# A nanobody against an EthD domain-containing protein

Our target is an EthD domain-containing protein from Pseudomonadota: MKHLCVVLTEPTQGKAAEFDSYYENVHLDEVLATTGWESAQRFVLTDQNGQKYPLPYLALYEIEAPAPSVVIRKMNDTRAKRPQSESLNRRPAAVWVFSATGPKHRRKADPG

Our starting nanobody is: EVQLVESGGGLVQAGGSLRLSCVASGITFDSNSNAWYRQPPGNERDWVATINSKGIFYADSVKGRFTVSRDNAKNTLYLQMNSLEPEDTATYYCWDLPHIIWGQGTLVTVSS

A model of the two together, with the target as the first chain:
């Protein structure tokens, strides 16, 4: 079963460059290695329509697990043991887990 | 049994130098990510530097003063610390992916 872990963050004031380097080059790999999650990618908020997104940076993790409780347990079991950086402002940071409710939909290929 | 043993800490005057070592047993420092973290008195652990397959990355507060190196034949990670400042006072910890093991660390005290 596929899940997404959605992490919204911001840098500590005055540490944006360190935050970017740490997150991209160190943190994503530490999360994947300690959790066994499948993949990770970072995104930045560049546009929005509707309600405002609360924080400007997204880390998106793709996870294969039999149930959402397995994802949450793994996150909790590994979080206290993972290293930290002061460049990440942890106070407003937020984490959500979403589980797939159906198969992936794809654009129909041209008739051949 | 996997163990990481830090050494080389001590008392040094500001402007001085120290070289820390981390010897691994039960694992091999080959292509894994290895890092140094430090915990100042009364504070949380903070990222110092990482060596991984992408390169070598440093926190802004230590760039130009600290150098990480790894000797895979000796299974040892090093931290060369130059131009030490009182703010560098901390217990220094070695870290290895994917192992979530912290040793006792090695104390560095920088006097003004």

Numbering runs sequentially along each chain, without an antibody scheme. All structures here are modeled, and every statement about binding is a prediction drawn from those models.

The site combines an acid-rich helical stretch of the target, from E18 to T34, with its K81 and the loop that follows, through P83 to R90. The nanobody's CDR2 lies along the helical stretch, CDR3 reaches target E30, T34 and P83, and the framework meets both helix and loop. We compare each design with the current lead, initially the starting sequence.

## CDR3 and the CDR2 face

We begin with L97I in CDR3, and predicted affinity rises. Leucine rests against target E30 and A33, while isoleucine keeps only E30. Elsewhere, binder F57 gains contact with target V26, and binder W95 with target R82. Branching closer to the backbone may help these neighbors settle. This design becomes the current lead.

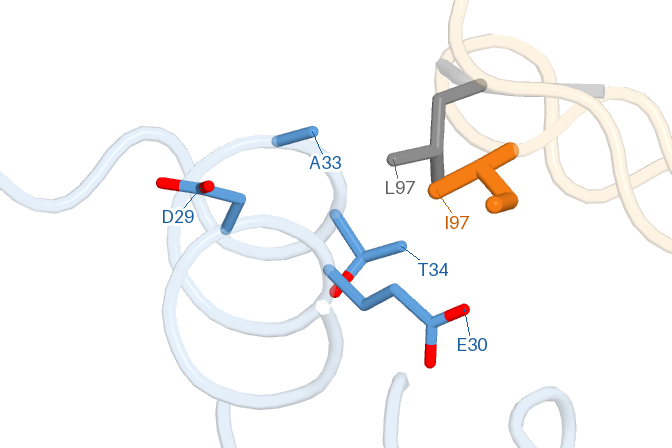
L97I near target D29, E30, A33 and T34, with the old side chain gray, the new one orange and the target blue. These views use one predicted model apiece and draw its polar contacts as dashes; the text counts only contacts that most of the models share.

With T50V+A59P in CDR2, predicted affinity holds about steady. Valine has threonine's shape and likewise leans on target V26, while proline, like alanine, only grazes target E18. Some neighboring contacts disappear, including binder D60's backbone hydrogen bond to target E18. The hydroxyl at 50 seems dispensable, but neither swap is kept.

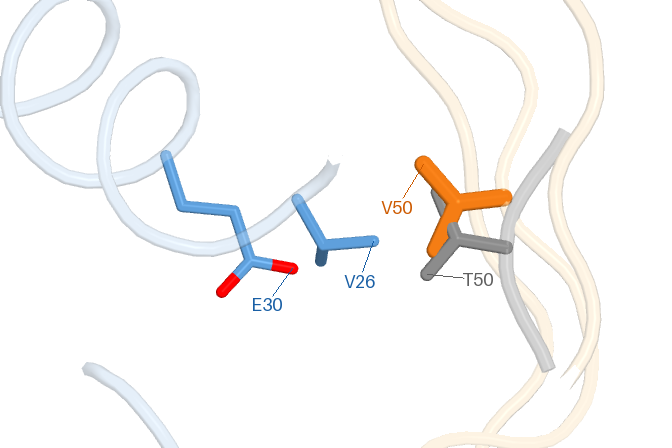
T50V beside target V26 and E30.

For T50M alone, predicted affinity falls sharply. Threonine sits against target V26, whereas with methionine the model finds no reliable placement for the nanobody. The likely reading is that this spot lacks room for a long side chain.

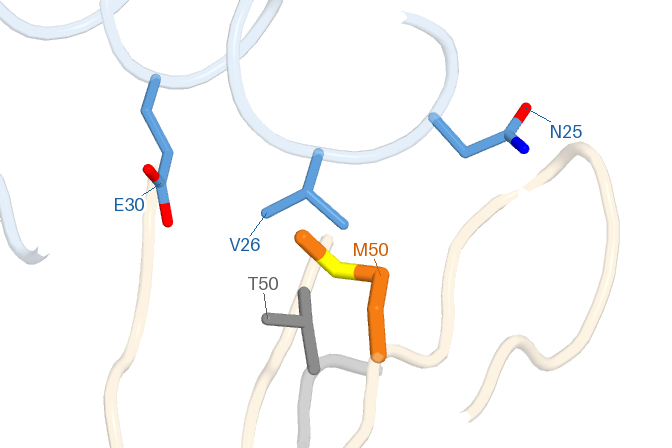
T50M with target N25, V26 and E30.

Next comes W95I+P98E in CDR3, and predicted affinity rises. Tryptophan spans target E30, R82 and P83; the smaller isoleucine touches only P83. Position 98 just brushes target A33 with either side chain. Binder I97 now reaches target P83 and binder W47 reaches target E18, while binder Y37 loses its hydrogen bond to target E30. The loop may fit more snugly around the proline, though we cannot separate the swaps. Both join the current lead.

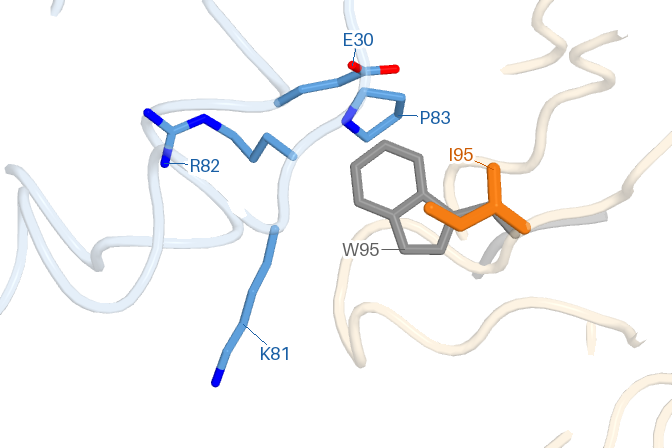
W95I among target E30, K81, R82 and P83.

F57T+A59N makes predicted affinity fall steeply. Binder F57 covers target N25 and V26, and A59 skims target E18, but the variant has no dependable docking position. Losing the broad aromatic surface is a plausible cause, although asparagine could contribute.

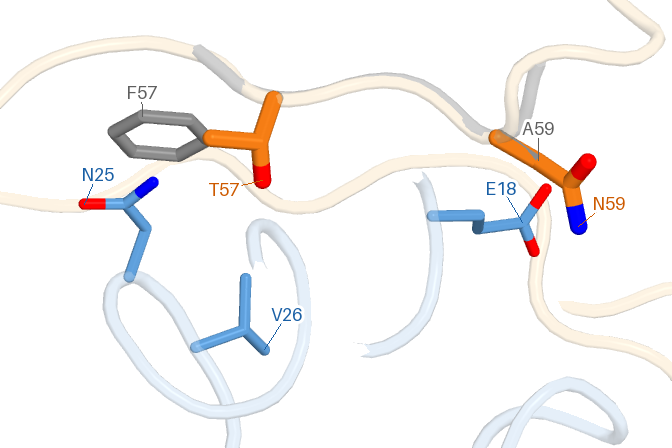
F57T+A59N laid onto the earlier design's pose, near target E18, N25 and V26.

## The edges near target D29 and T34

Predicted affinity falls a long way with K54Q+I100R. At 54, a salt bridge to target D29 becomes a neutral hydrogen bond. At 100, arginine keeps isoleucine's contacts with target T34 and K81 and hydrogen-bonds to the T34 backbone, but brings positive charge near target K74. Binder I97 also leaves target P83. Either electrostatic change could be costly.

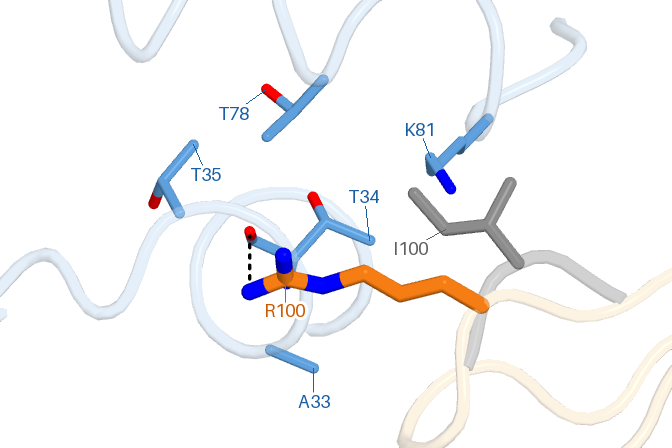
I100R beside target A33, T34, T35, T78 and K81.

T50L+F57N also brings a large fall in predicted affinity. Both original residues press on target V26, with F57 covering N25 too, and without them no convincing complex emerges. This fits crowding at 50, a lost ring at 57, or both.

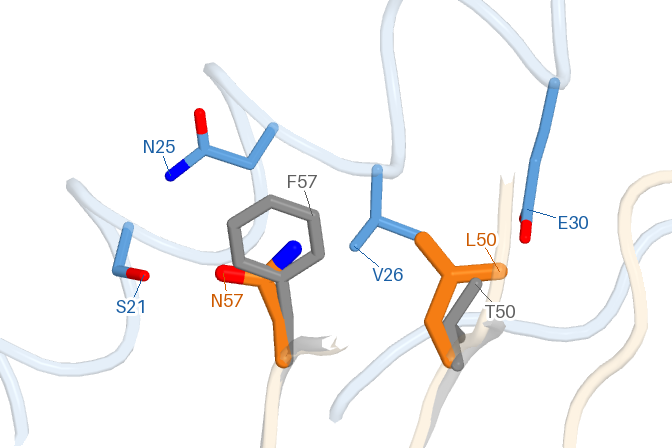
T50L+F57N laid onto the earlier design's pose, with target S21, N25, V26 and E30.

With K54Y+I97T, predicted affinity falls heavily. Tyrosine cannot reproduce lysine's salt bridge to target D29, and threonine puts a polar group where isoleucine meets target E30 and P83. The model cannot place this variant with confidence, so these remain candidate explanations.

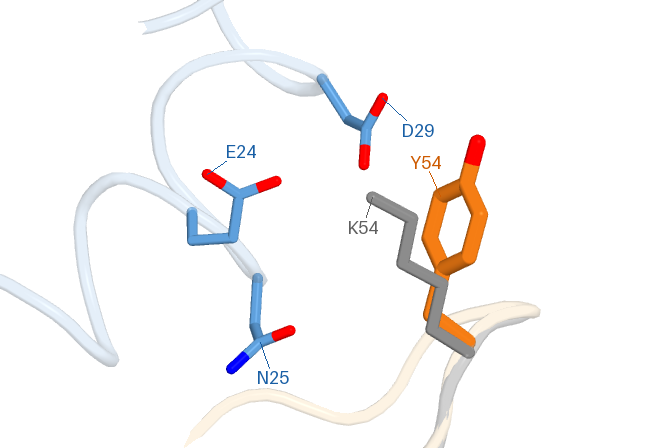
K54Y laid onto the earlier design's pose, near target E24, N25 and D29.

We turn to S33E in CDR1, where predicted affinity falls sharply. Serine makes only glancing contact with target E30, but glutamate sets its own negative charge beside that acid, and binder W47 loses touch with target E18. Repulsion is the natural inference: a lightly engaged position can still matter.

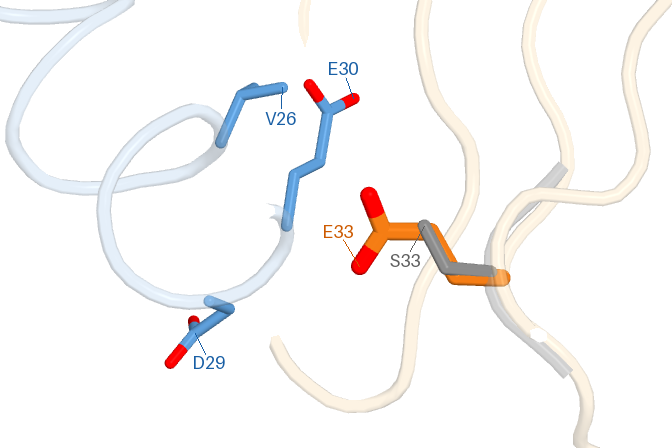
S33E facing target V26, D29 and E30.

## CDR3 around target P83

Under the reversion I97L, predicted affinity falls steeply. Isoleucine lies against target E30 and P83, while leucine leaves the binding arrangement uncertain. The two are isomers, so shape appears to matter in this version of the loop.

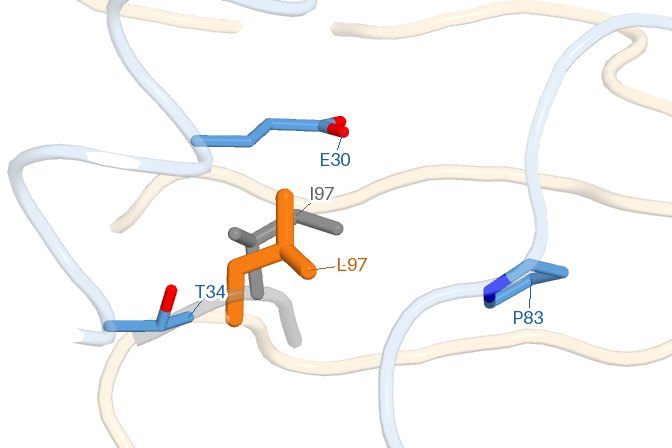
I97L with target E30, T34 and P83.

I95L+I100V produces a large fall in predicted affinity. Leucine at 95 leaves target P83 and scarcely reaches E30. Valine at 100 retains target T34 and K81 and adds A33. Binder R45 now meets target P83, but binder K54 loses its bridge to target D29, and F57 slips off target V26. These conservative swaps seem to shift the whole interface.

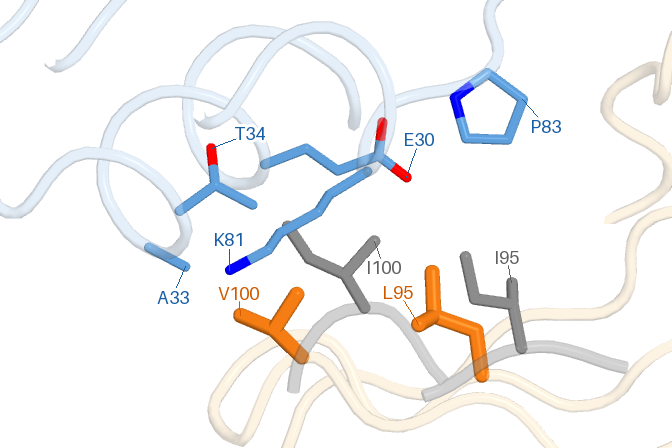
I95L+I100V among target E30, A33, T34, K81 and P83.

## The CDR2 flank together with CDR3

For I56L+A59R, predicted affinity rises. Neither residue at 56 makes lasting contact with the target. At 59, alanine's faint touch on target E18 gives way to an arginine near the similarly charged target K15, and binder W47 also loses E18. The contacts do not explain the gain. Both swaps enter the current lead.

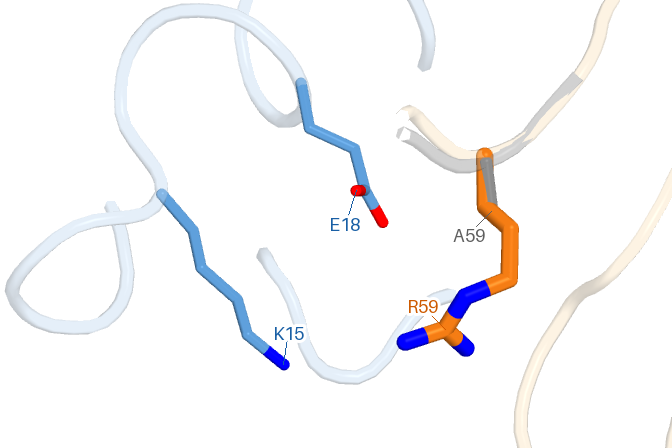
A59R near target K15 and E18.

With R59A+I97L, predicted affinity falls a long way. Alanine removes the charge near target K15 and again grazes E18. Leucine keeps isoleucine's contacts with target E30 and P83, and binder Y37 regains its hydrogen bond to target E30. Little here accounts for so large a loss.

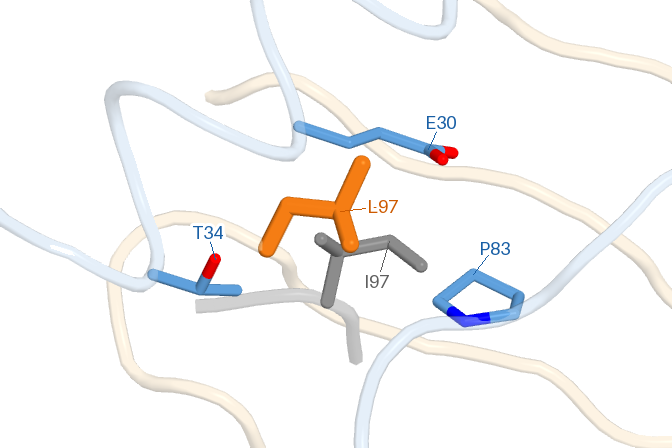
I97L beside target E30, T34 and P83.

I97L alone makes predicted affinity fall, though less severely. Leucine adds target T34 to the existing E30 and P83 contacts, and binder Y37 and W47 form hydrogen bonds to target E30 and Q84, respectively. Extra contacts evidently need not mean a better fit. Only position 59 differs from the previous design, which suggests that arginine helps, at least alongside L97.

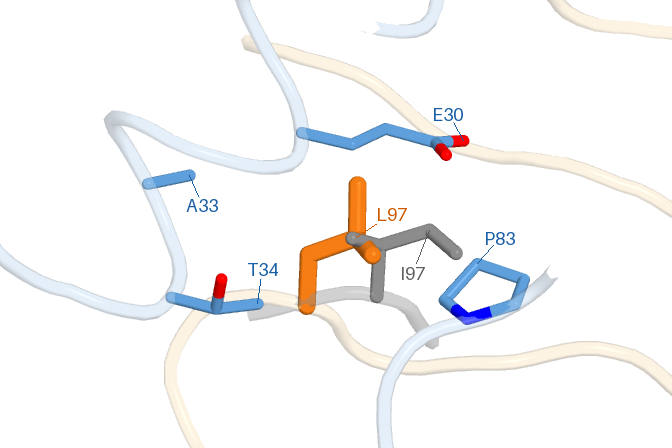
I97L against target E30, A33, T34 and P83.

Predicted affinity also falls with R59A+I95W. Alanine again trades proximity to target K15 for a light touch on E18. Tryptophan keeps target P83 and hydrogen-bonds to E30, but binder I97 moves from target P83 toward D29, and F57 loses target V26. The ring may displace its neighbor, though the missing arginine could also explain the loss.

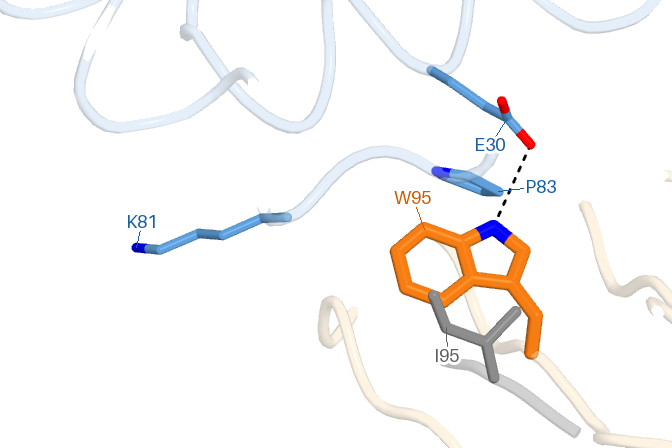
I95W near target E30, K81 and P83.

For I95W+I97L, predicted affinity is essentially unchanged. Tryptophan takes over isoleucine's place on target P83, while leucine at 97 leaves that proline and lies along target D29, E30 and A33. Because I97L alone is a setback, tryptophan appears to compensate, suggesting that these positions work as a pair. The current lead stays.

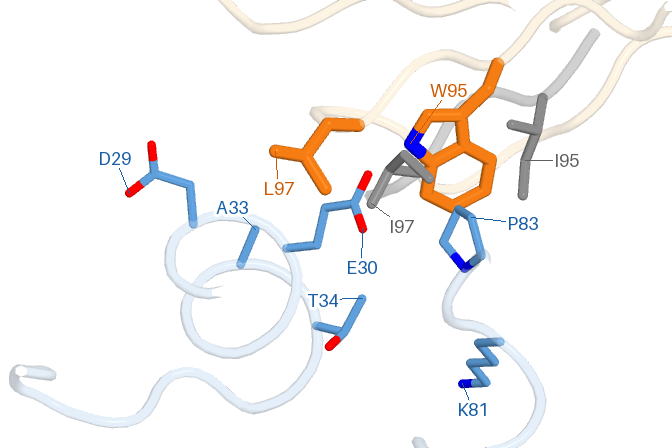
I95W+I97L with target D29, E30, A33, T34, K81 and P83.

L56I+I97L sends predicted affinity into a steep fall. Position 56 still has no stable target contact, and leucine at 97 keeps target E30 but loses P83. The loss exceeds that of I97L alone, so L56 may help indirectly, perhaps by shaping CDR2.

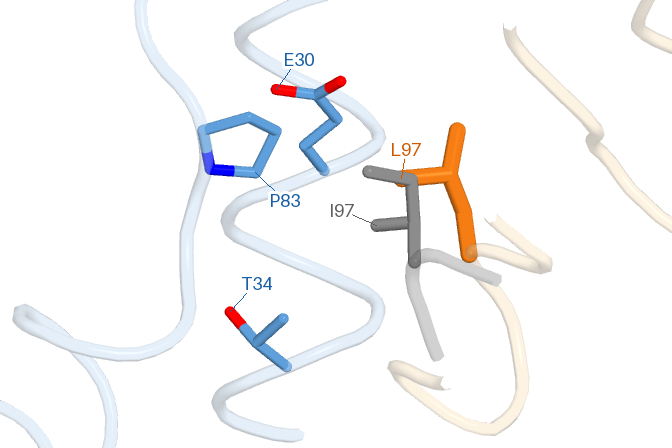
I97L next to target E30, T34 and P83.

## The interface as a whole

The best design overall carries I56L+A59R+W95I+L97I+P98E. Its predicted affinity is far above the start's, and its interface is modeled with confidence.

Its sequence is: EVQLVESGGGLVQAGGSLRLSCVASGITFDSNSNAWYRQPPGNERDWVATINSKGLFYRDSVKGRFTVSRDNAKNTLYLQMNSLEPEDTATYYCIDIEHIIWGQGTLVTVSS

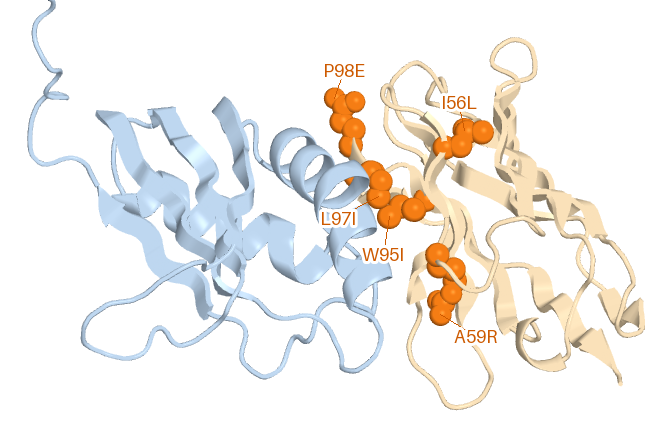
The whole final complex, with the target pale blue, the binder pale orange and side chains that differ from the start as orange spheres.

So what does this target want? The predictions favor hydrophobic cover for its P83, with isoleucines at binder 95 and 97 beside the framework's Y37 and W102. Tryptophan at 95 with leucine at 97 is a comparable pairing. Binder I100 lies against target T34 and K81, and designs replacing it fare poorly, though always with a second swap.

Along the helix, the predictions favor a short, branched side chain at binder 50 against target V26, and a small neutral residue at binder 33, where serine hydrogen-bonds to target E30 in the final model. They also support keeping binder F57 over target N25 and V26 and binder K54 opposite target D29, although neither is tested alone. Binder L56 and R59 are favored for reasons the contacts leave open. The unchanged framework supplies W47 against target Y22 and S85, and E44 in a salt bridge with target R90.

The models argue against long side chains at binder 50, an acid at binder 33, and leucine at binder 97 paired with I95. They also caution against choosing a design merely because it adds contacts.